# Substitutions in an antibody Fv designed against an XRE family transcriptional regulator

The starting design is an antibody Fv modelled against helices and adjoining loops of an XRE family transcriptional regulator from Betaproteobacteria. All structures and binding outcomes described here are computed, not measured.

Target sequence: MKPHEKLPQPSPDEVRAARKAVGLPQTEASQVVSDAGAKGYRTWQRYEAPLGSADHRPIPNGVWELFLLRTDQHPTHLMVNRKAVPTAKSTASLRTVGR

Starting design: VH: EVQLVQSGPELKKPGASVKVSCKASGYTFTDFGMNWVRQAPGQGLEWMGWIKTKTGEPTYADDFKGRFVFSLDTSVSTAYLQISSLKAEDTAVYYCERGWGSINWGQGTLVTVSS VL: DIQVTQSPSSLSASVGDRVTITCITSTDIEKFLNWYQQKPGKVPKLLISGTDDLMPGVPSRFSGSGSGTDFTLTISSLQPEDVATYYCLQLYDDVATFGQGTKVEIK

Predicted structure:
């Protein structure tokens, strides 16, 4: 597989729109990508704070991609369960009805 | 579809214990913590605390430190609230709520404590 | 734990009236406050997240404002279906706190 290209840095409005598209409050959105409790919620709110605000913090690319993957919004990739991925099989000695 | 299904109503005597269950479905159980909220009859909502489903680490509000214990069984996607040494003032509806400040609530479990 | 004082405890207003409900917190919680609506016999419903962010499907007559320690929920034109009890919830630290609730009735 080739490495995928990094997504562009989203604006605060794009982060907010991605959250609203799946109907989550900021607290639940933060839990998609963090288990830090209130600190995670406060950090997520800062990702959505307007540019130029003292509160603004750009969302890290890895966090942004994880959020999009876990909410099925990633433009080029989806998450699959490792158990659902078929394993390659060696050539088997199967007989066909034709002979 | 996210669902939180709680165990049925309980009638207990003072001094007994009760364990309320909250079974989650429609999402990965360990992706969100689980909150517990109490509402006594005719009264307001009280936030009791939450449990991190990844670690089992609970956090309790001050009024709920002691007789109230949160626990999990991740194999069946279920959170539990156990209340020991039940008192009449523990009579209430107990809700589970997915996440911390979230939109998904269980239907509530009425626990009645009377002699 | 952070204390939250909600007022009034109840109010009665006419259809079309502007209704305001306030929450005051014991410490600065920035904008980390939610508003919930609970109708009789129902589970609570999240109306507003993070002080002023309306949840999907919530009518635009609902709005929230404030920061720091003073927060307000406003219903610009009260409707019959808005009869409910309203709660704020502070979410600043790992121990959240509800206000005591405001029961809203129609005259």
């Amino acid at each position: 597989m080739k490495p995928h290209e990094k997504l562009p840095q989203p604006s605060p409005d794009e982060v907010r729109a991605a959250r609203k598209a799946v109907g989550l409050p900021q607290t639940e959105a933060s839990q998609v990508v963090s288990d830090a409790g209130a600190k995670g919620y406060r950090t997520w709110q800062r990702y959505e704070a307007p540019l130029g605000s003292a509160d603004h913090r750009p969302i890290p690319n890895g966090v942004w991609e994880l959020f999009l993957l876990r909410t099925d919004q990633h433009p080029t990739h989806l998450m699959v369960n490792r158990k659902a991925v078929p394993t390659a099989k060696s050539t088997a000695s199967l007989r066909t009805v034709g002979r | 579809e996210v669902q939180l299904v709680q165990s049925g109503p309980e009638l207990k005597k003072p001094g007994a214990s009760v364990k309320v269950s909250c079974k989650a479905s429609g999402y990965t159980f360990t992706d969100f913590g689980m909150n517990w909220v109490r509402q006594a009859p005719g009264q307001g909502l009280e936030w009791m605390g939450w449990i991190k489903t990844k670690t089992g680490e609970p956090t309790y509000a001050d009024d709920f430190k002691g007789r109230f214990v949160f626990s999990l069984d991740t194999s069946v996607s279920t959170a539990y609230l156990q209340i020991s040494s039940l008192k009449a003032e523990d009579t209430a509806v107990y809700y589970c709520e997915r996440g911390w400040g979230s939109i998904n609530w269980g239907q509530g479990t009425l626990v009645t404590v009377s002699s | 734990d952070i204390q939250v004082t909600q007022s009034p405890s109840s109010l009665s207003a006419s259809v079309g009236d502007r209704v305001t409900i306030t929450c005051i917190t014991s410490t600065d919680i920035e904008k980390f406050l939610n508003w919930y609506q609970q109708k009789p016999g129902k589970v609570p419903k999240l109306l507003i997240s993070g002080t002023d962010d309306l949840m999907p499907g919530v009518p635009s007559r609902f709005s929230g404002s404030g920061s720091g320690t003073d927060f307000t929920l406003t219903i610009s034109s009260l409707q019959p279906e808005d009869v409910a009890t309203y709660y704020c919830l502070q979410l600043y630290d790992d121990v959240a706190t509800f206000g005591q609730g405001t029961k809203v009735e129609i005259k």

Binder residues carry the prefix HC (heavy chain) or LC (light chain), and unprefixed residues belong to the target. Numbering is sequential along each chain and follows no antibody scheme.

In the starting complex, HC Phe32 rests against Glu28, Gln31 and Val32, HC Arg98 forms a salt bridge with Glu28, and HC Trp100 lies across Thr27, Ala38 and Tyr41. LC Phe32 contacts Tyr41, Arg42 and Gln45, with LC Leu91 also on Tyr41 and LC Tyr92 on Arg42. LC Glu30 pairs with Arg46, and LC Asp53 with Arg16, Arg19 and Lys20. Each round modifies the best design so far, called the incumbent, and is compared with it.

## Round 1: LC Tyr92Phe

Against the target, the LC Tyr92Phe variant is predicted to perform on par with the incumbent. Both residues at this CDR-L3 position pack against Arg42 and hydrogen-bond to it through the backbone, so the tyrosine hydroxyl appears dispensable. The starting design remains the incumbent.

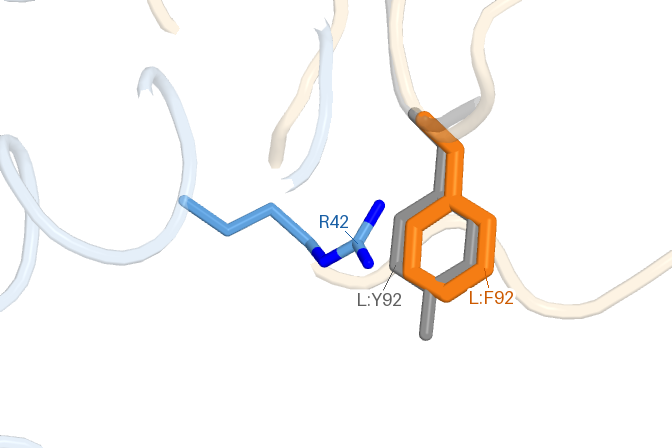
LC Tyr92Phe beside Arg42, with the old side chain in gray, the new one in orange and the target in blue. Only one of the repeated predictions is pictured each time, with dashes for its possible hydrogen bonds; a bond that most other predictions lack is treated as absent in the text.

## Round 2: HC Arg98Gly, HC Gly101Ser and LC Asp93Phe

The variant with HC Arg98Gly, HC Gly101Ser and LC Asp93Phe is expected to bind far less tightly than the incumbent. Beforehand, HC Arg98 pairs with Glu28 and the HC Gly101 backbone bonds to Thr27, both from CDR-H3, while LC Asp93 only grazes Ala38 and Arg42. The variant cannot be placed reliably and is discarded. Removal of the salt bridge is a plausible cause, but no substitution is isolated.

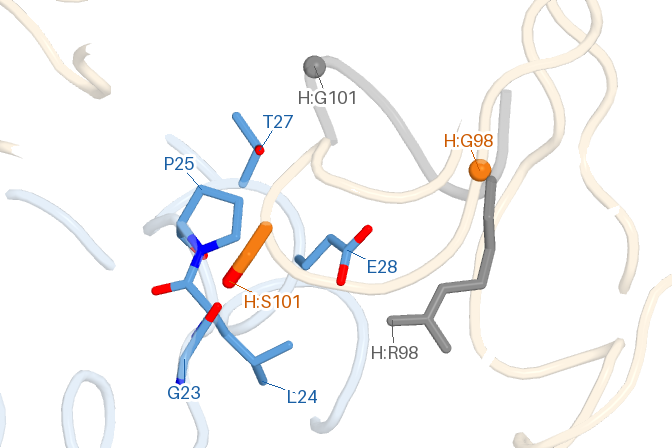
HC Gly101Ser and HC Arg98Gly, laid onto the earlier design's pose, near Pro25, Thr27 and Glu28.

## Round 3: HC Phe32Tyr

The predicted outcome of HC Phe32Tyr for engagement of the target is a loss. The CDR-H1 phenylalanine packs against Glu28, Gln31 and Val32, whereas the tyrosine variant has no dependable pose. This helical surface may lack room or a partner for the added hydroxyl. Phenylalanine stays.

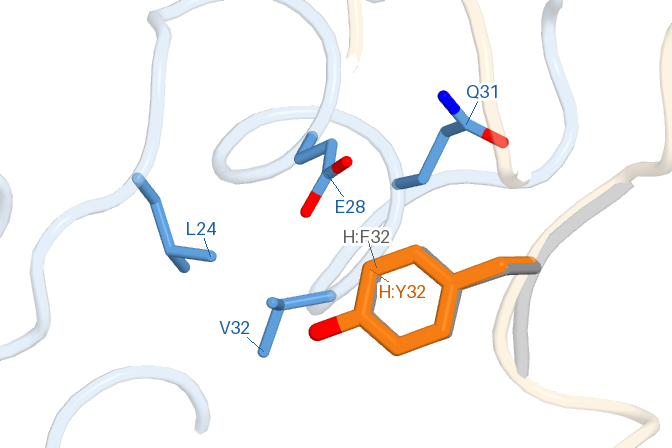
HC Phe32Tyr with Leu24, Glu28, Gln31 and Val32.

## Round 4: LC Tyr92Asn

Introducing LC Tyr92Asn gives a decline in modelled binding. The tyrosine's contacts with Arg42 give way to an uncertain placement, and the substitution is dropped. Since phenylalanine is tolerated here, the likely deficit is the aromatic ring, which offers arginine a broad face that a small amide cannot.

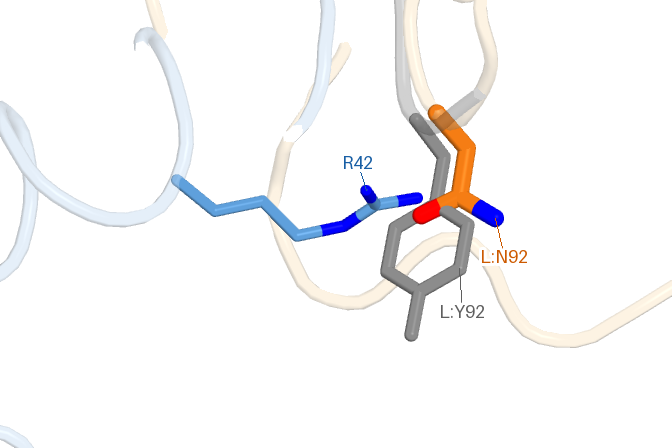
LC Tyr92Asn next to Arg42.

## Round 5: LC Phe32Ala

The computed consequence of LC Phe32Ala is strengthened binding. In CDR-L1, alanine keeps the contact with Tyr41 but gives up those with Arg42 and Gln45, and HC Ile103 loses its packing against Pro25. These losses do not explain the gain, although the ring may have been crowding the target helix. The variant becomes the incumbent.

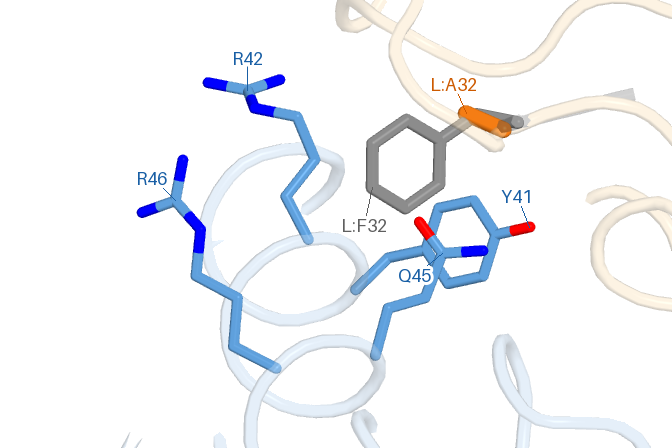
LC Phe32Ala with Tyr41, Arg42, Gln45 and Arg46.

## Round 6: HC Phe32Asn, LC Leu54Tyr and LC Leu91Gln

The net result of HC Phe32Asn, LC Leu54Tyr and LC Leu91Gln is much poorer predicted binding. In the incumbent, HC Phe32 covers Glu28, Gln31 and Val32, the LC Leu54 backbone bonds to Lys20, and LC Leu91 meets Tyr41. No trustworthy pose emerges for the variant, which is set aside. Making two hydrophobic contacts polar could be responsible, though the three effects cannot be separated.

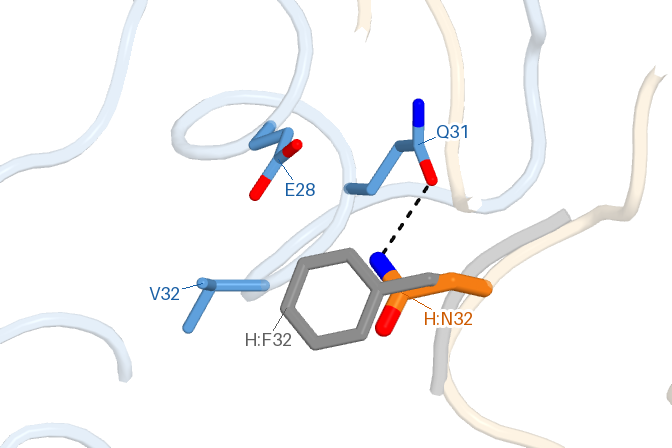
HC Phe32Asn with Glu28, Gln31 and Val32.

## Round 7: HC Phe32Tyr

HC Phe32Tyr, now alongside LC Ala32, is predicted to perform far worse against the target than the incumbent. Packing against Glu28, Gln31 and Val32 is again replaced by an unreliable pose. A loss in both backgrounds supports the inference that this site accommodates the hydroxyl poorly, and phenylalanine is kept.

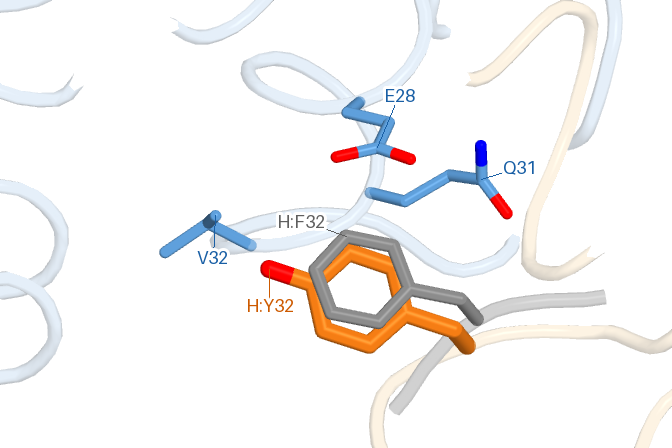
HC Phe32Tyr beside Glu28, Gln31 and Val32.

## Round 8: LC Ala32Pro

The LC Ala32Pro variant is expected to bind less tightly than the incumbent. Both residues pack against Tyr41, so the contacts offer no explanation. Proline restricts the backbone and lacks an amide hydrogen, either of which might disturb CDR-L1. Alanine is retained.

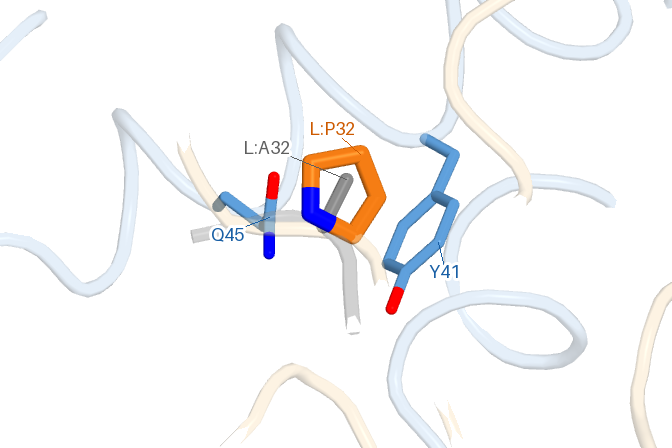
LC Ala32Pro with Tyr41 and Gln45.

## Round 9: LC Asp93Ser

The modelled outcome of LC Asp93Ser for target engagement is essentially no change. Either side chain only brushes Ala38 and Arg42, suggesting that this CDR-L3 charge contributes little. HC Ile103 regains its contact with Pro25 without evident benefit, and the incumbent stands.

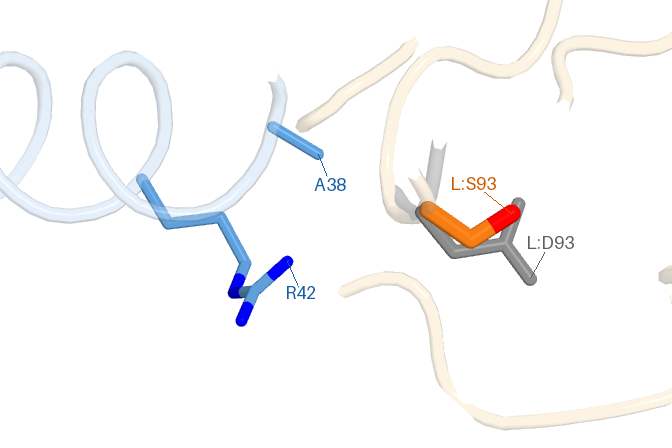
LC Asp93Ser near Ala38 and Arg42.

## Round 10: LC Asp53Gln

Introducing LC Asp53Gln produces a steep decline in predicted binding. In the incumbent, this CDR-L2 aspartate forms salt bridges with Arg19 and Lys20, while the glutamine variant cannot be positioned with confidence. Glutamine can form hydrogen bonds but is neutral, so the basic patch probably needs a negative partner. Aspartate stays.

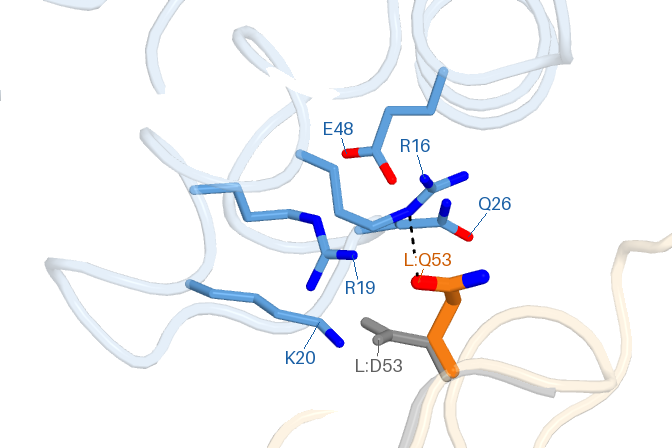
LC Asp53Gln with nearby target residues, including Arg16, Arg19 and Lys20.

## Round 11: HC Gly33Ser

The predicted consequence of HC Gly33Ser is greatly strengthened binding. Serine preserves this CDR-H1 position's backbone hydrogen bond to Gln31 and adds a side-chain bond to the same residue. A short hydroxyl suits an amide already held close by, and it appears to outweigh the lost packing of HC Lys54 against Asp35. HC Ser33 joins LC Ala32 in the incumbent.

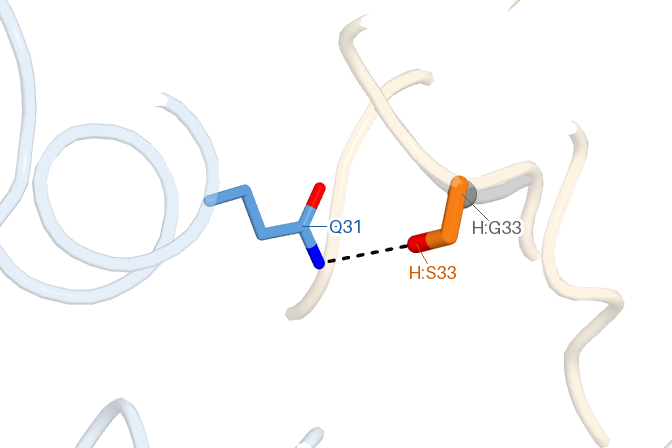
HC Gly33Ser next to Gln31.

## Round 12: HC Asp31Leu, LC Leu33Arg and LC Asp93Ser

Taken together, HC Asp31Leu, LC Leu33Arg and LC Asp93Ser give improved computed binding. Whereas HC Asp31 scarcely reaches Gln31 and Arg70, leucine packs against Val32 and Arg70, extending the nonpolar surface of CDR-H1. LC Arg33 remains marginal to Tyr41, as does LC Ser93 to Ala38 and Arg42, but LC Lys31 gains a salt bridge with Asp55.

The new packing and the new charge pair may both contribute. LC Asp93Ser alone is neutral in round 9, which hints at the other substitutions without singling out either. All three are carried forward.

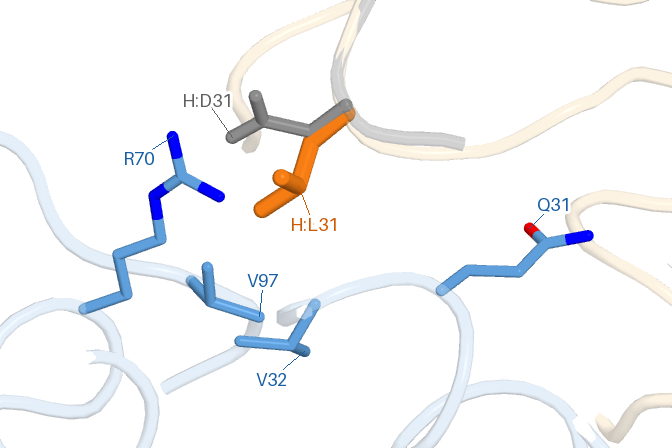
HC Asp31Leu with Gln31, Val32, Arg70 and Val97.

## Round 13: HC Gly99Arg

Against the target, the HC Gly99Arg variant is predicted to perform far worse than the incumbent. The glycine makes only glancing contact with Glu28 and Gln31, whereas arginine gains packing and a backbone hydrogen bond with Glu28. However, HC Trp100 loses Ala38, HC Gly101 its bond to Thr27, and HC Ser102 its bond to Glu28. The large side chain seems to displace the rest of CDR-H3, and it is not adopted.

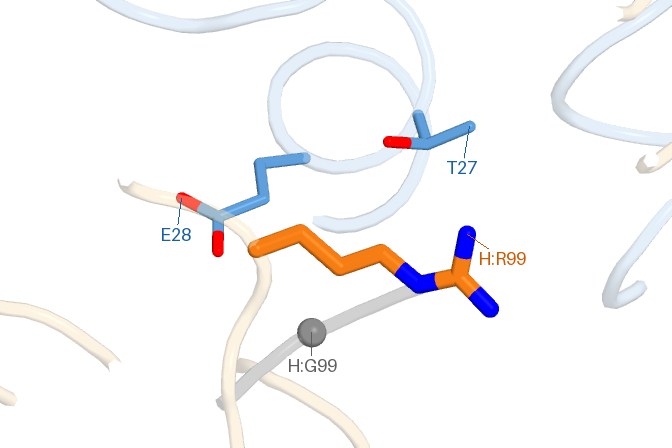
HC Gly99Arg near Thr27 and Glu28, with the old binder laid onto the new pose.

## Round 14: HC Ser33Gly, LC Ala32Phe and LC Arg33Leu

The variant with HC Ser33Gly, LC Ala32Phe and LC Arg33Leu, all reversions to the starting sequence, is expected to bind far less tightly than the incumbent. The side-chain bond to Gln31 disappears, and LC Leu33 makes no stable target contact. LC Phe32 recovers Arg42 and Gln45, while LC Lys31 loses its backbone bond to Gln45 and its salt bridge with Asp55. The result agrees with rounds 5 and 11, although the loss cannot be apportioned. The incumbent is unchanged.

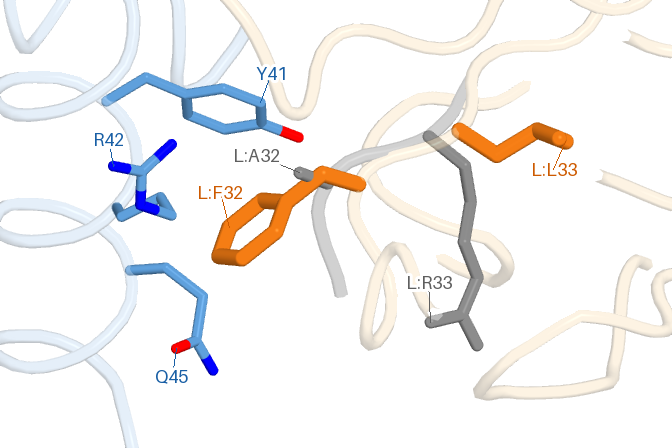
LC Ala32Phe and LC Arg33Leu with Tyr41, Arg42 and Gln45.

## Round 15: LC Ala32Ile

The computed outcome of LC Ala32Ile for target engagement is a large loss. Isoleucine reaches Arg42 as well as Tyr41, LC Leu91 picks up Ala38, and HC Lys54 gains packing and a salt bridge with Asp35. In exchange, HC Trp100 leaves Tyr41, and hydrogen bonds are lost from HC Lys52 to Asp35 and from HC Gly101 to Thr27. The branched side chain may shift the whole Fv, trading central contacts for less useful ones. Alanine stays.

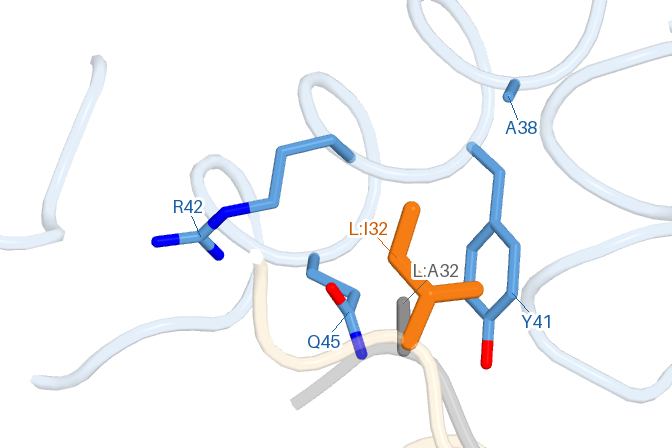
LC Ala32Ile with Ala38, Tyr41, Arg42 and Gln45.

## Round 16: LC Tyr92Ile

Introducing LC Tyr92Ile leads to a sharp decline in modelled binding. Isoleucine keeps neither the packing nor the backbone bond with Arg42. HC Lys54 gains packing and a salt bridge with Asp35, but HC Trp50 loses Gly37, HC Lys52 its bond to Asp35, and HC Trp100 its contact with Tyr41. With rounds 1 and 4, this suggests that hydrophobicity cannot replace an aromatic ring here. Tyrosine is retained.

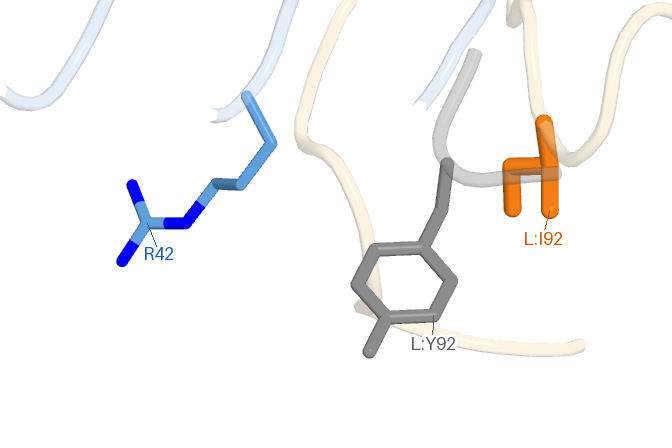
LC Tyr92Ile beside Arg42.

## Round 17: HC Trp100Phe, HC Ile103Arg and LC Ala32Phe

The predicted consequence of HC Trp100Phe, HC Ile103Arg and LC Ala32Phe is weakened binding. HC Phe100 keeps the backbone bond to Thr27 and the contact with Ala38, but the smaller ring no longer packs against Thr27 or Tyr41. HC Arg103 exchanges Pro25 for packing and a hydrogen bond at Gly23. LC Phe32 again adds Arg42 and Gln45, as LC Lys31 loses its bond to Gln45.

HC Val2, HC Tyr27 and HC Thr28 also make new contacts near the target's C terminus, which apparently do not compensate. No single substitution can be held responsible, and none is kept.

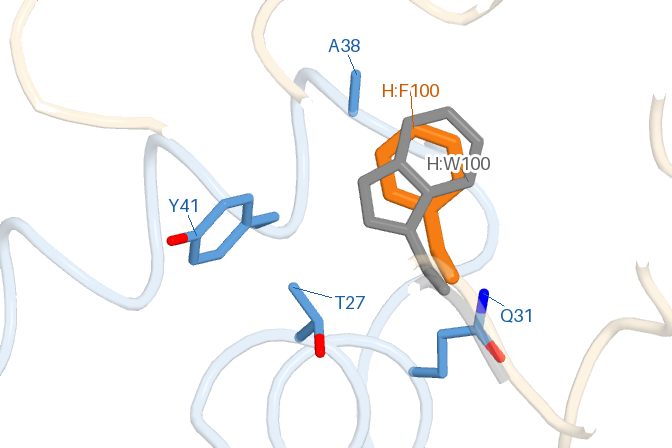
HC Trp100Phe with Thr27, Gln31, Ala38 and Tyr41.

## Final design

The best design overall is the round 12 variant, carrying HC Asp31Leu, HC Gly33Ser, LC Phe32Ala, LC Leu33Arg and LC Asp93Ser. It is predicted to bind far better than the starting design, and its interface is modelled with confidence.

Final sequence: VH: EVQLVQSGPELKKPGASVKVSCKASGYTFTLFSMNWVRQAPGQGLEWMGWIKTKTGEPTYADDFKGRFVFSLDTSVSTAYLQISSLKAEDTAVYYCERGWGSINWGQGTLVTVSS VL: DIQVTQSPSSLSASVGDRVTITCITSTDIEKARNWYQQKPGKVPKLLISGTDDLMPGVPSRFSGSGSGTDFTLTISSLQPEDVATYYCLQLYSDVATFGQGTKVEIK

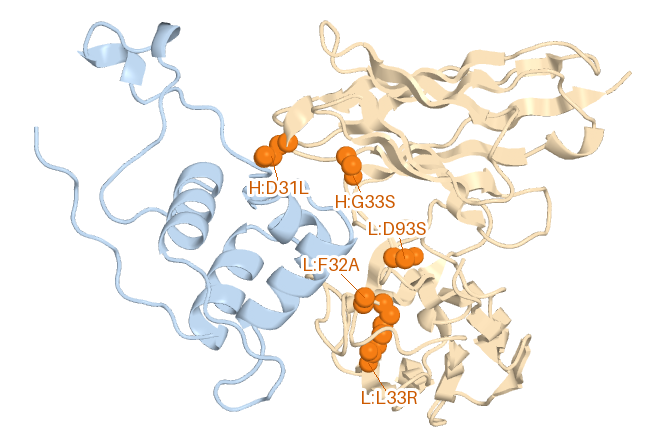
The whole final complex, with the target in pale blue, the binder in pale orange and side chains that differ from the start as orange spheres.

## What the target wants from a binder

Along the helix from Thr27 to Val32, the predictions favor phenylalanine at HC 32 and a small hydrogen-bonding serine at HC 33, facing Gln31. They also favor glycine at HC 99, which seems to let CDR-H3 keep its bonds to Thr27 and Glu28. A nonpolar HC Leu31, a positive HC Arg98 opposite Glu28 and the broad ring of HC Trp100 belong to the preferred interface too, though each is tested only in combination.

On the light chain, the predictions favor a negative charge at LC 53 for Arg19 and Lys20, an aromatic ring at LC 92 for Arg42, and a small alanine at LC 32 against Tyr41. LC 93 accepts either aspartate or serine.

They disfavor a hydroxyl on the HC 32 ring, arginine at HC 99, bulk or proline at LC 32, and loss of the LC 53 charge or the LC 92 ring. Larger side chains that add local contacts tend to lower predicted binding when they also loosen the hold of CDR-H3 on Thr27, Glu28 or Tyr41.